The binder, a nanobody, covered a surface of the bacterial lipoic acid-binding regulatory protein made up mainly of β-strands, an arginine-rich loop and the two ends of the chain.

Target sequence: MADGRRPEELLVFPCDYQFKVFTDRADVGVFRRTMIERARGVVGGSRLSVSERKSSRGRYTCFTMTVAVASRQQVDGVYQALRCLEGVCYLL

Starting nanobody: EVQLVESGGGLVQTGDSLRLSCAASGSTSSISLMAWFRQAPGKQRELVARVDKDGDTDYADFAKVRFTISRDTAKQTVYLQMSSLRPEDTAVYYCAVWRGTISYWGQGTQVTVSS

Here is the predicted structure of the unmutated complex.
Amino acid sequence: MADGRRPEELLVFPCDYQFKVFTDRADVGVFRRTMIERARGVVGGSRLSVSERKSSRGRYTCFTMTVAVASRQQVDGVYQALRCLEGVCYLL
Amino acid sequence: EVQLVESGGGLVQTGDSLRLSCAASGSTSSISLMAWFRQAPGKQRELVARVDKDGDTDYADFAKVRFTISRDTAKQTVYLQMSSLRPEDTAVYYCAVWRGTISYWGQGTQVTVSS
């Protein structure tokens, strides 16, 4: 999977982890629902919340999805799932 | 390939300002997004600010008032102007850029803010 080389994070699990997802899709409600479903495929019933805002010029909807994760494998799994999601412009 | 060179970090006092720079070289014509992240020990790396090639920006809540991101497209350089620095801003600051779906990351520059 070609996502470049991210520096390693040294985290203590379990923890709340924030995923930043940017989309230019007009159907943001559908996008949000699909994004959450894909994360749920990895973390199951773990606590998950989403907030959103527009970027400064309104080009993107910026989702912050905060997920209670139990392991590095779950973090990596959510990133993998979100990379496959249609309509993602940036995944930070 | 894209290479990133970060500079500007250091040890400063509470209330000081500091400007971080990150110069991108290599295959830079298709860089769509430049960003700064920071990571304190034992914490998740967090987005500080990002800017795209058209000047669209987004800031973390902690950064909105005190930090400014900018880019010089001719130099393919991104800056982070940090003002009113506090001890809680102590972290390694990373530059990152996106070319399509591929991200490239700098080695990080340490910022330490003492009281």

At the start, CDR1 and CDR3 lay against target Tyr90, with CDR3 also reaching Leu92. Aspartates in CDR2 faced the target's basic stretch from Arg53 to Arg59. Residues are numbered sequentially along each chain, not by an antibody scheme, and all mutations were in the binder. Every structure and outcome here was computed, and none was measured experimentally.

## Candidate 1: T57E

For the T57E variant, predicted affinity held about steady. Glutamate kept both hydrogen bonds from the binder's backbone to target Ser56 but lost the one made by threonine's side chain, which therefore seemed dispensable. The mutation was not retained.

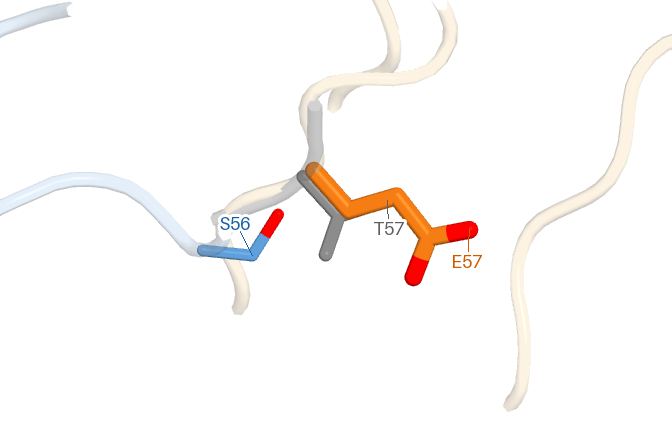
T57E beside target Ser56, with the old side chain in gray, the new one in orange and target residues in blue. Here and below, any dashes link polar atoms that lie close in one sampled model; the discussion ignores those that don't recur across predictions.

## Candidate 2: S103Y

The S103Y variant was expected to bind about as tightly as the starting design. In CDR3, serine had only grazed the target's N-terminal segment, whereas tyrosine packed against target Asp3 and Leu91 and hydrogen-bonded to the Leu91 backbone. These extra contacts brought no evident benefit, and the starting design stood.

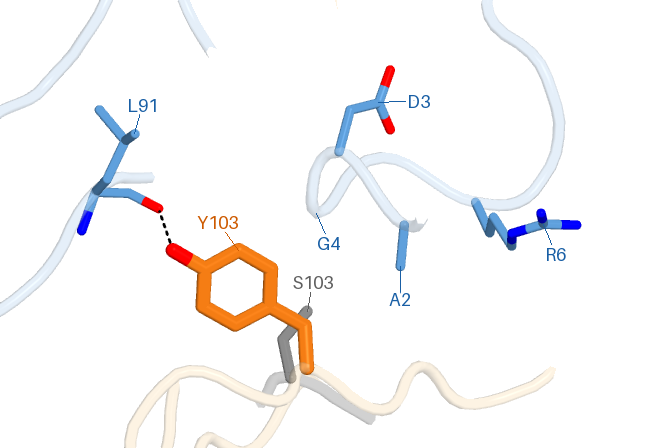
S103Y with target Asp3, Arg6 and Leu91.

## Candidate 3: L33A, D52S, D54Q, D58V

Once L33A, D52S, D54Q and D58V were introduced, the modelled interaction weakened sharply, and the binder could not be placed reliably. Binder Leu33 had rested on target Tyr90, and the three aspartates had formed salt bridges with target Arg59 or Arg53. Removing so much complementary charge was a plausible cause, although no mutation could be singled out.

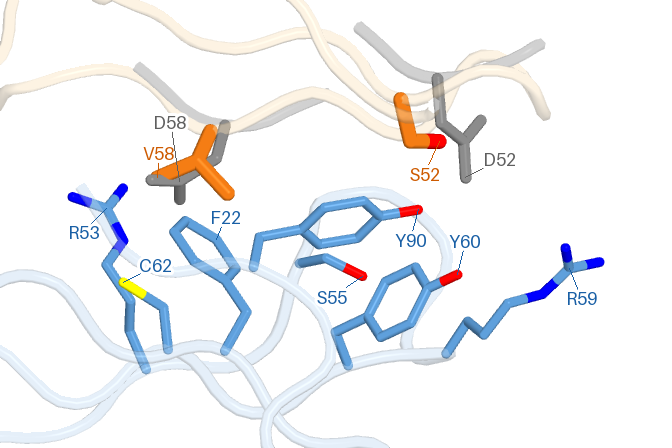
D58V and D52S with target Phe22, Arg53 and Arg59.

## Candidate 4: L33N, S103Y

With L33N and S103Y present, the binder's hold was predicted to tighten, and both were carried forward. Asn33 preserved leucine's packing on target Tyr90 and added a hydrogen bond to it, while binder Ser32 lost its own. Binder Tyr103 now lay against target Leu92. Since S103Y alone had been neutral, the gain pointed to asparagine, alone or together with the tyrosine.

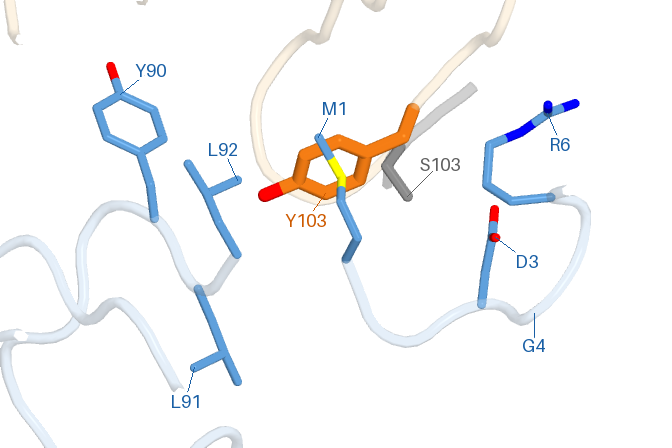
S103Y with target Tyr90, Leu91 and Leu92.

## Candidate 5: T57P, Y103S

For the variant with T57P and Y103S, computed affinity declined from that of the best design so far. Proline, which has no amide hydrogen or hydroxyl, kept only one of threonine's hydrogen bonds to target Ser56. Binder Ser103 bonded to target Asp3 instead of packing on Leu92. Either change could have contributed.

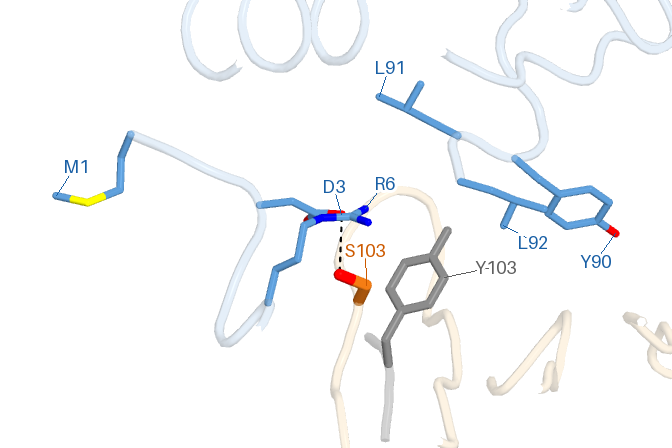
Y103S with target Asp3 and Leu92.

## Candidate 6: R99E

The R99E variant was expected to bind about as tightly as the best design so far and was not kept. Neither side chain made a persistent contact with the target, which probably explained why this CDR3 position tolerated a charge reversal.

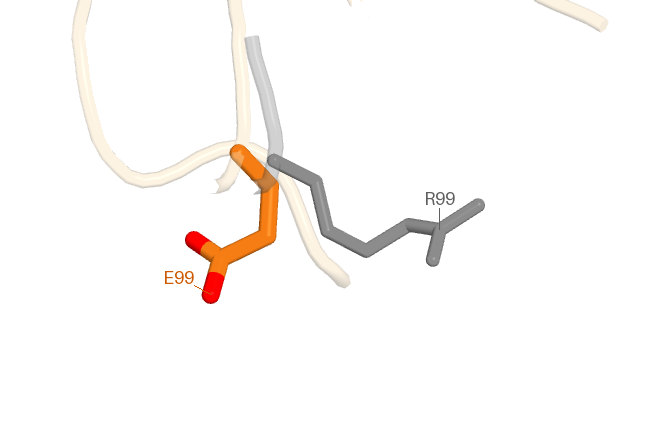
R99E, with no target residue close enough to be drawn.

## Candidate 7: S32D, Y59F, W98A, G100M

Once S32D, Y59F, W98A and G100M were introduced, the predicted interaction strengthened, and all four were retained. Where glycine had made no lasting contact, binder Met100 packed against target Arg83 and Val88 and paired backbone to backbone with Leu91. Binder Asp32 hydrogen-bonded to and packed on target Tyr90, which serine had only brushed.

Binder Ala98 gave up tryptophan's packing on target Tyr90 and Leu92, while binder Phe59 kept its backbone bond to target Arg53. The new contacts apparently outweighed the losses, but the credit could not be divided among the mutations.

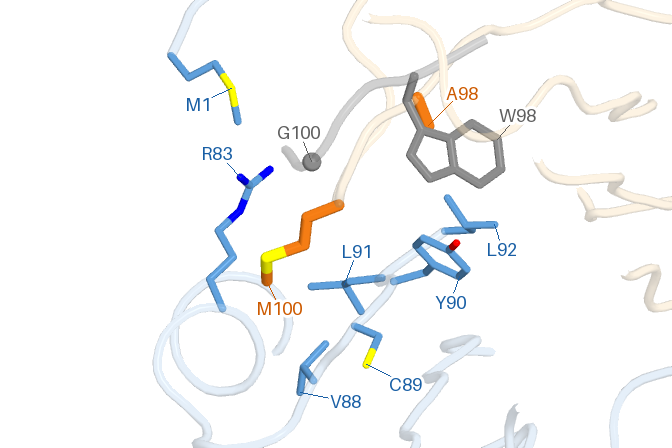
G100M and W98A with target Arg83, Val88, Tyr90, Leu91 and Leu92.

## Candidate 8: D32E, D54N, G55S, M100W

With D32E, D54N, G55S and M100W in place, the modelled hold loosened. The longer Glu32 scarcely engaged target Tyr90, and neutral Asn54 lost the salt bridge to target Arg59. Binder Ser55 gained a backbone hydrogen bond to target Arg57, and tryptophan reproduced methionine's contacts. The losses at binder positions 32 and 54 offered the likeliest explanation.

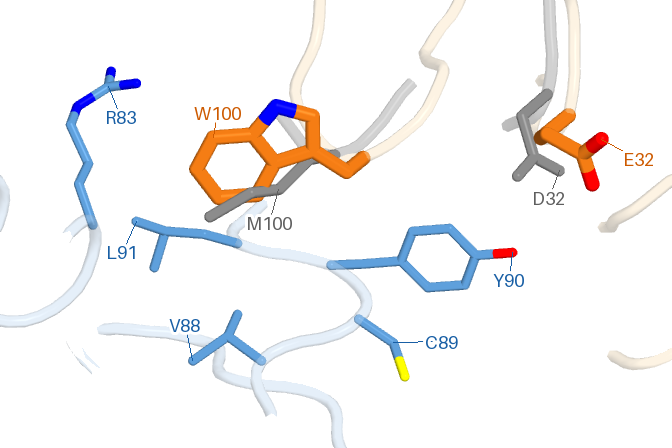
M100W and D32E with target Arg83, Val88 and Tyr90.

## Candidate 9: T101E

For the T101E variant, predicted affinity improved, making it the best design so far. Glutamate preserved threonine's packing against target Arg83 and Leu91 and added a salt bridge to Arg83, a helix residue. That pairing seemingly outweighed any repulsion from nearby target Asp3.

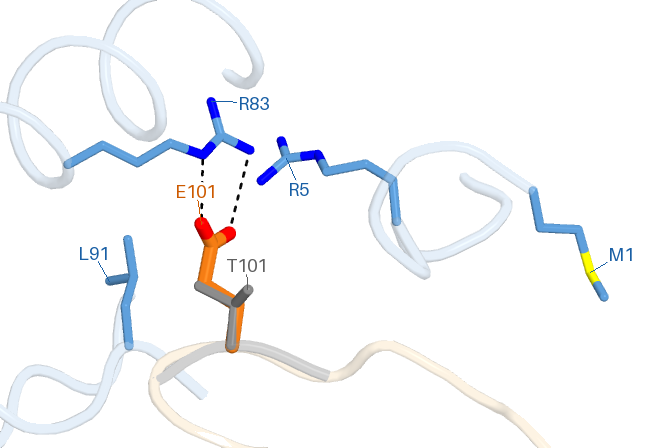
T101E with target Arg83 and Leu91.

## Candidate 10: N33Q, R50K

The variant with N33Q and R50K was expected to bind more weakly than the best design so far. Binder Gln33 hydrogen-bonded to target Tyr90, on which asparagine by now only packed. Binder Lys50 still touched target Phe22 and Leu92 but lacked arginine's contact with Tyr90, and binder Asp52 lost its bond to that tyrosine too. The overall fit around the ring may have suffered.

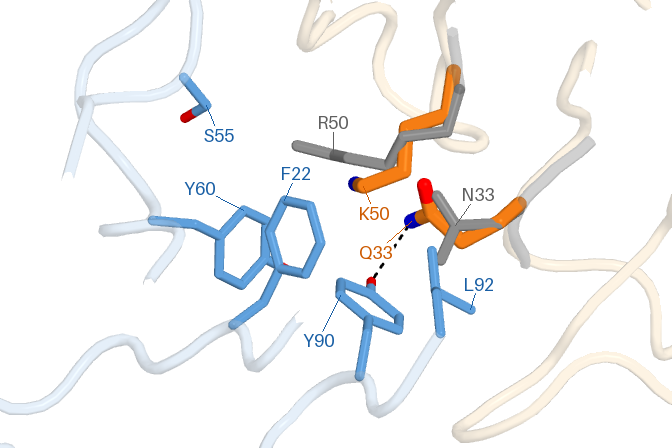
R50K and N33Q with target Phe22, Tyr90 and Leu92.

## Candidate 11: R50K, D52E, D54S, D58E

Once R50K, D52E, D54S and D58E were introduced into CDR2, the computed interaction weakened greatly. Lysine again missed target Tyr90, and serine forfeited the salt bridge to target Arg59. Binder Glu52 reached target Tyr60 and binder Glu58 paired with target Arg53, but these additions evidently did not compensate.

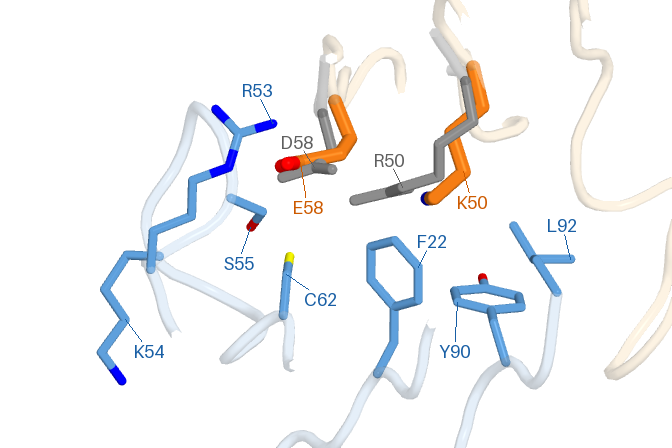
D58E and R50K with target Phe22, Arg53, Cys62 and Tyr90.

## Candidate 12: N33A

With N33A present, the binder's hold was predicted to loosen. Alanine still packed on target Tyr90, but binder Asp52 lost its hydrogen bond to that residue, and binder Phe37 left target Leu92. Asparagine may thus have helped to organize neighbouring contacts.

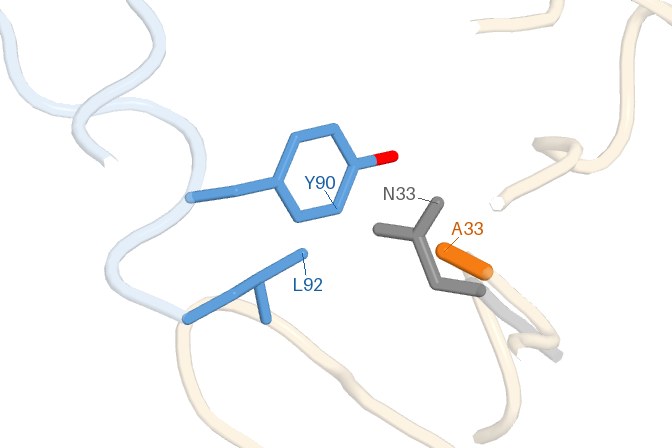
N33A with target Tyr90 and Leu92.

## Candidate 13: I102Y

For the I102Y variant, modelled affinity declined steeply. Both side chains touched target Leu92, so that contact alone did not explain the drop. Elsewhere, binder Arg50 lost its packing on target Tyr90 and Leu92, and binder Arg45 left target Pro7. The larger ring may have shifted the interface.

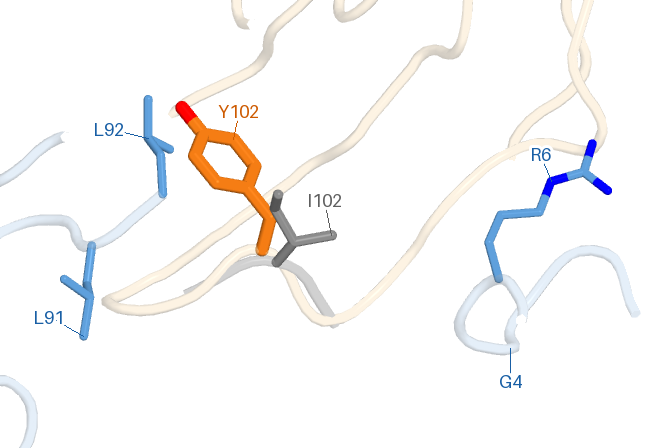
I102Y with target Arg6, Leu91 and Leu92.

## Candidate 14: D58E, Y103L

The variant with D58E and Y103L was expected to bind far more weakly than the best design so far. Binder Glu58 traded packing on target Cys62 for a salt bridge with Arg53, and leucine reached target Leu92, where tyrosine by now only grazed Asp3. However, binder Arg50 left Leu92, and binder Asp52 lost its bond to target Tyr90. These rearrangements did not clearly account for so large a loss.

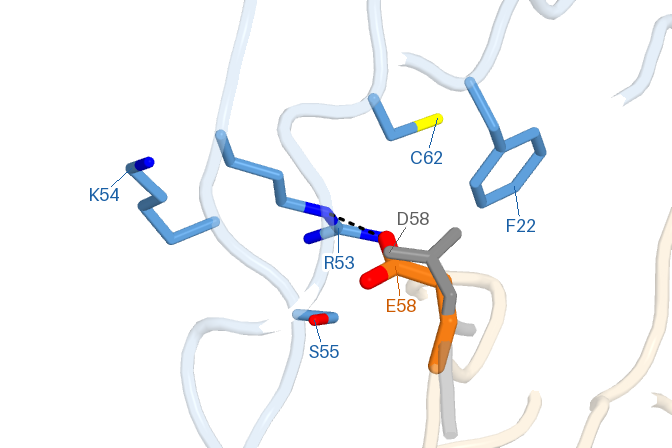
D58E with target Phe22, Arg53 and Cys62.

## Candidate 15: D32T, D54Y, M100I, I102H

Once D32T, D54Y, M100I and I102H were introduced, the predicted interaction weakened severely. Threonine barely reached target Tyr90, and tyrosine replaced the salt bridge to target Arg59 with packing. In CDR3, Ile100 lost methionine's contacts with target Val88 and Leu91, while His102 lay on target Asp3 instead of Leu92. The damage was probably cumulative.

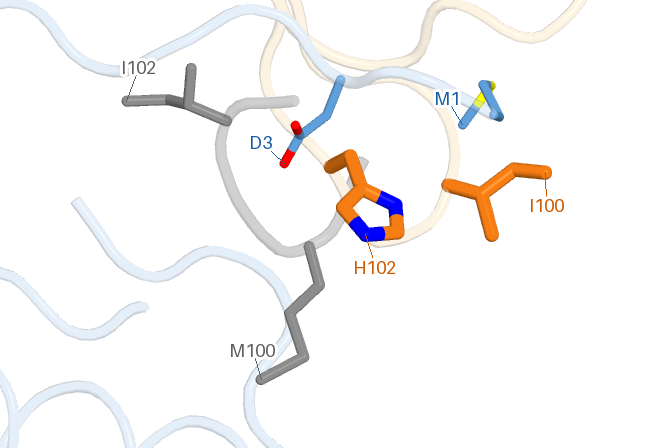
I102H and M100I with target Met1 and Asp3, the old binder overlaid on the new pose.

## Candidate 16: D56T, E101L

With D56T and E101L in place, the computed hold loosened drastically, and no dependable binding geometry emerged. Binder Asp56 had hydrogen-bonded to target Ser55, Ser56 and Arg57, and binder Glu101 had paired with target Arg83. Losing carboxylates at two separate basic patches probably removed two anchors at once.

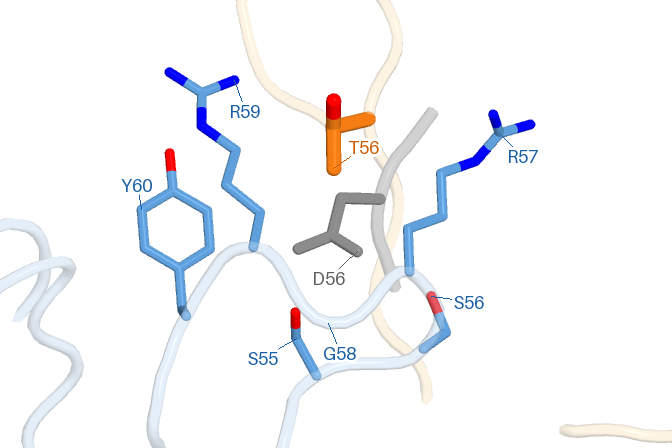
D56T with the target loop from Ser55 to Tyr60.

## Candidate 17: N33L, E101T

For the variant with N33L and E101T, which restored two starting residues, predicted affinity declined. Leucine touched target Leu92 as well as Tyr90, while threonine kept target Leu91 but lost Arg83. The result agreed with candidates 4 and 9, suggesting that added hydrophobic contact did not replace the polar residues.

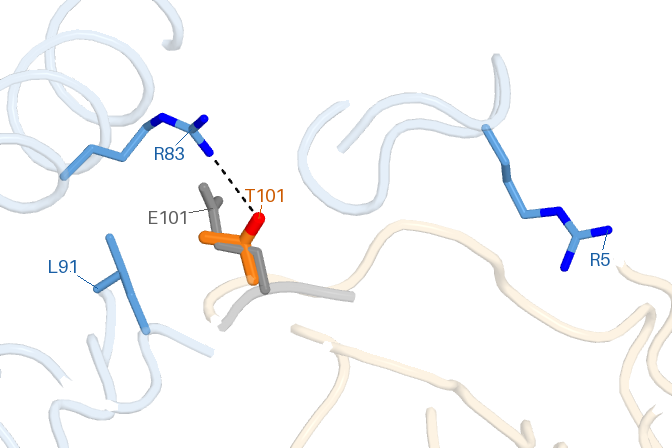
E101T with target Arg83 and Leu91.

## Candidate 18: D32F, G55K, T57V, R99M

The variant with D32F, G55K, T57V and R99M was expected to bind more weakly than the best design so far. Phenylalanine packed on target Tyr90 and valine on target Ser56, but each lacked its predecessor's side-chain hydrogen bond. Binder positions 55 and 99 remained peripheral. Binder Arg50 and Asp52 also lost their contacts with Tyr90, making disruption there a plausible cause.

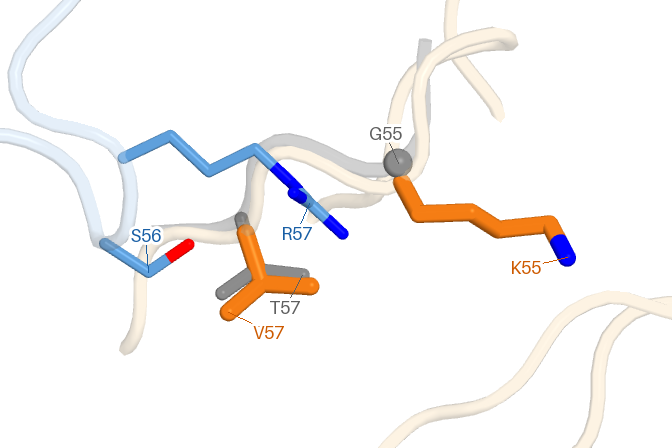
T57V and G55K with target Ser56 and Arg57.

## The final design

Candidate 9 was the best design overall and was predicted to bind far better than the starting nanobody, with a confidently modelled interface. It carried S32D, L33N, Y59F, W98A, G100M, T101E and S103Y.

Final sequence: EVQLVESGGGLVQTGDSLRLSCAASGSTSSIDNMAWFRQAPGKQRELVARVDKDGDTDFADFAKVRFTISRDTAKQTVYLQMSSLRPEDTAVYYCAVARMEIYYWGQGTQVTVSS

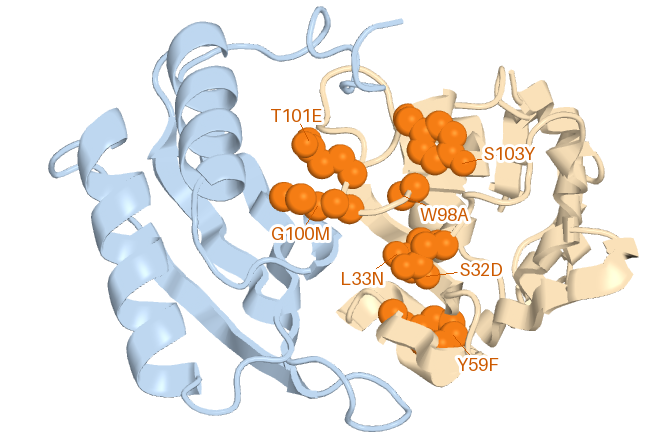
The whole final complex, with the target in pale blue, the binder in pale orange and side chains that differ from the start as orange spheres.

## What the target wants from a binder

Around target Tyr90, the predictions favored compact polar side chains, namely binder Asp32, Asn33 and Asp52, together with binder Arg50 spanning target Phe22, Tyr90 and Leu92. Toward the basic patches they favored carboxylates: binder Asp54 at target Arg59, binder Asp56 along target Ser55 to Arg57, and binder Glu101 at target Arg83. Near the target's C-terminus they favored nonaromatic hydrophobic residues, with binder Met100 on target Val88 and binder Ile102 on target Leu92. Single mutations supported Asn33, Glu101 and Ile102; the other preferences were inferred from combinations.

The predictions argued against alanine at binder position 33 and especially tyrosine at 102. They also disfavored combinations that neutralized the CDR2 aspartates, lengthened Asp32, Asp52 or Asp58 to glutamate, replaced Arg50 with lysine or put proline at 57. New contacts were generally not worth gaining at the expense of the cluster around target Tyr90 and Leu92.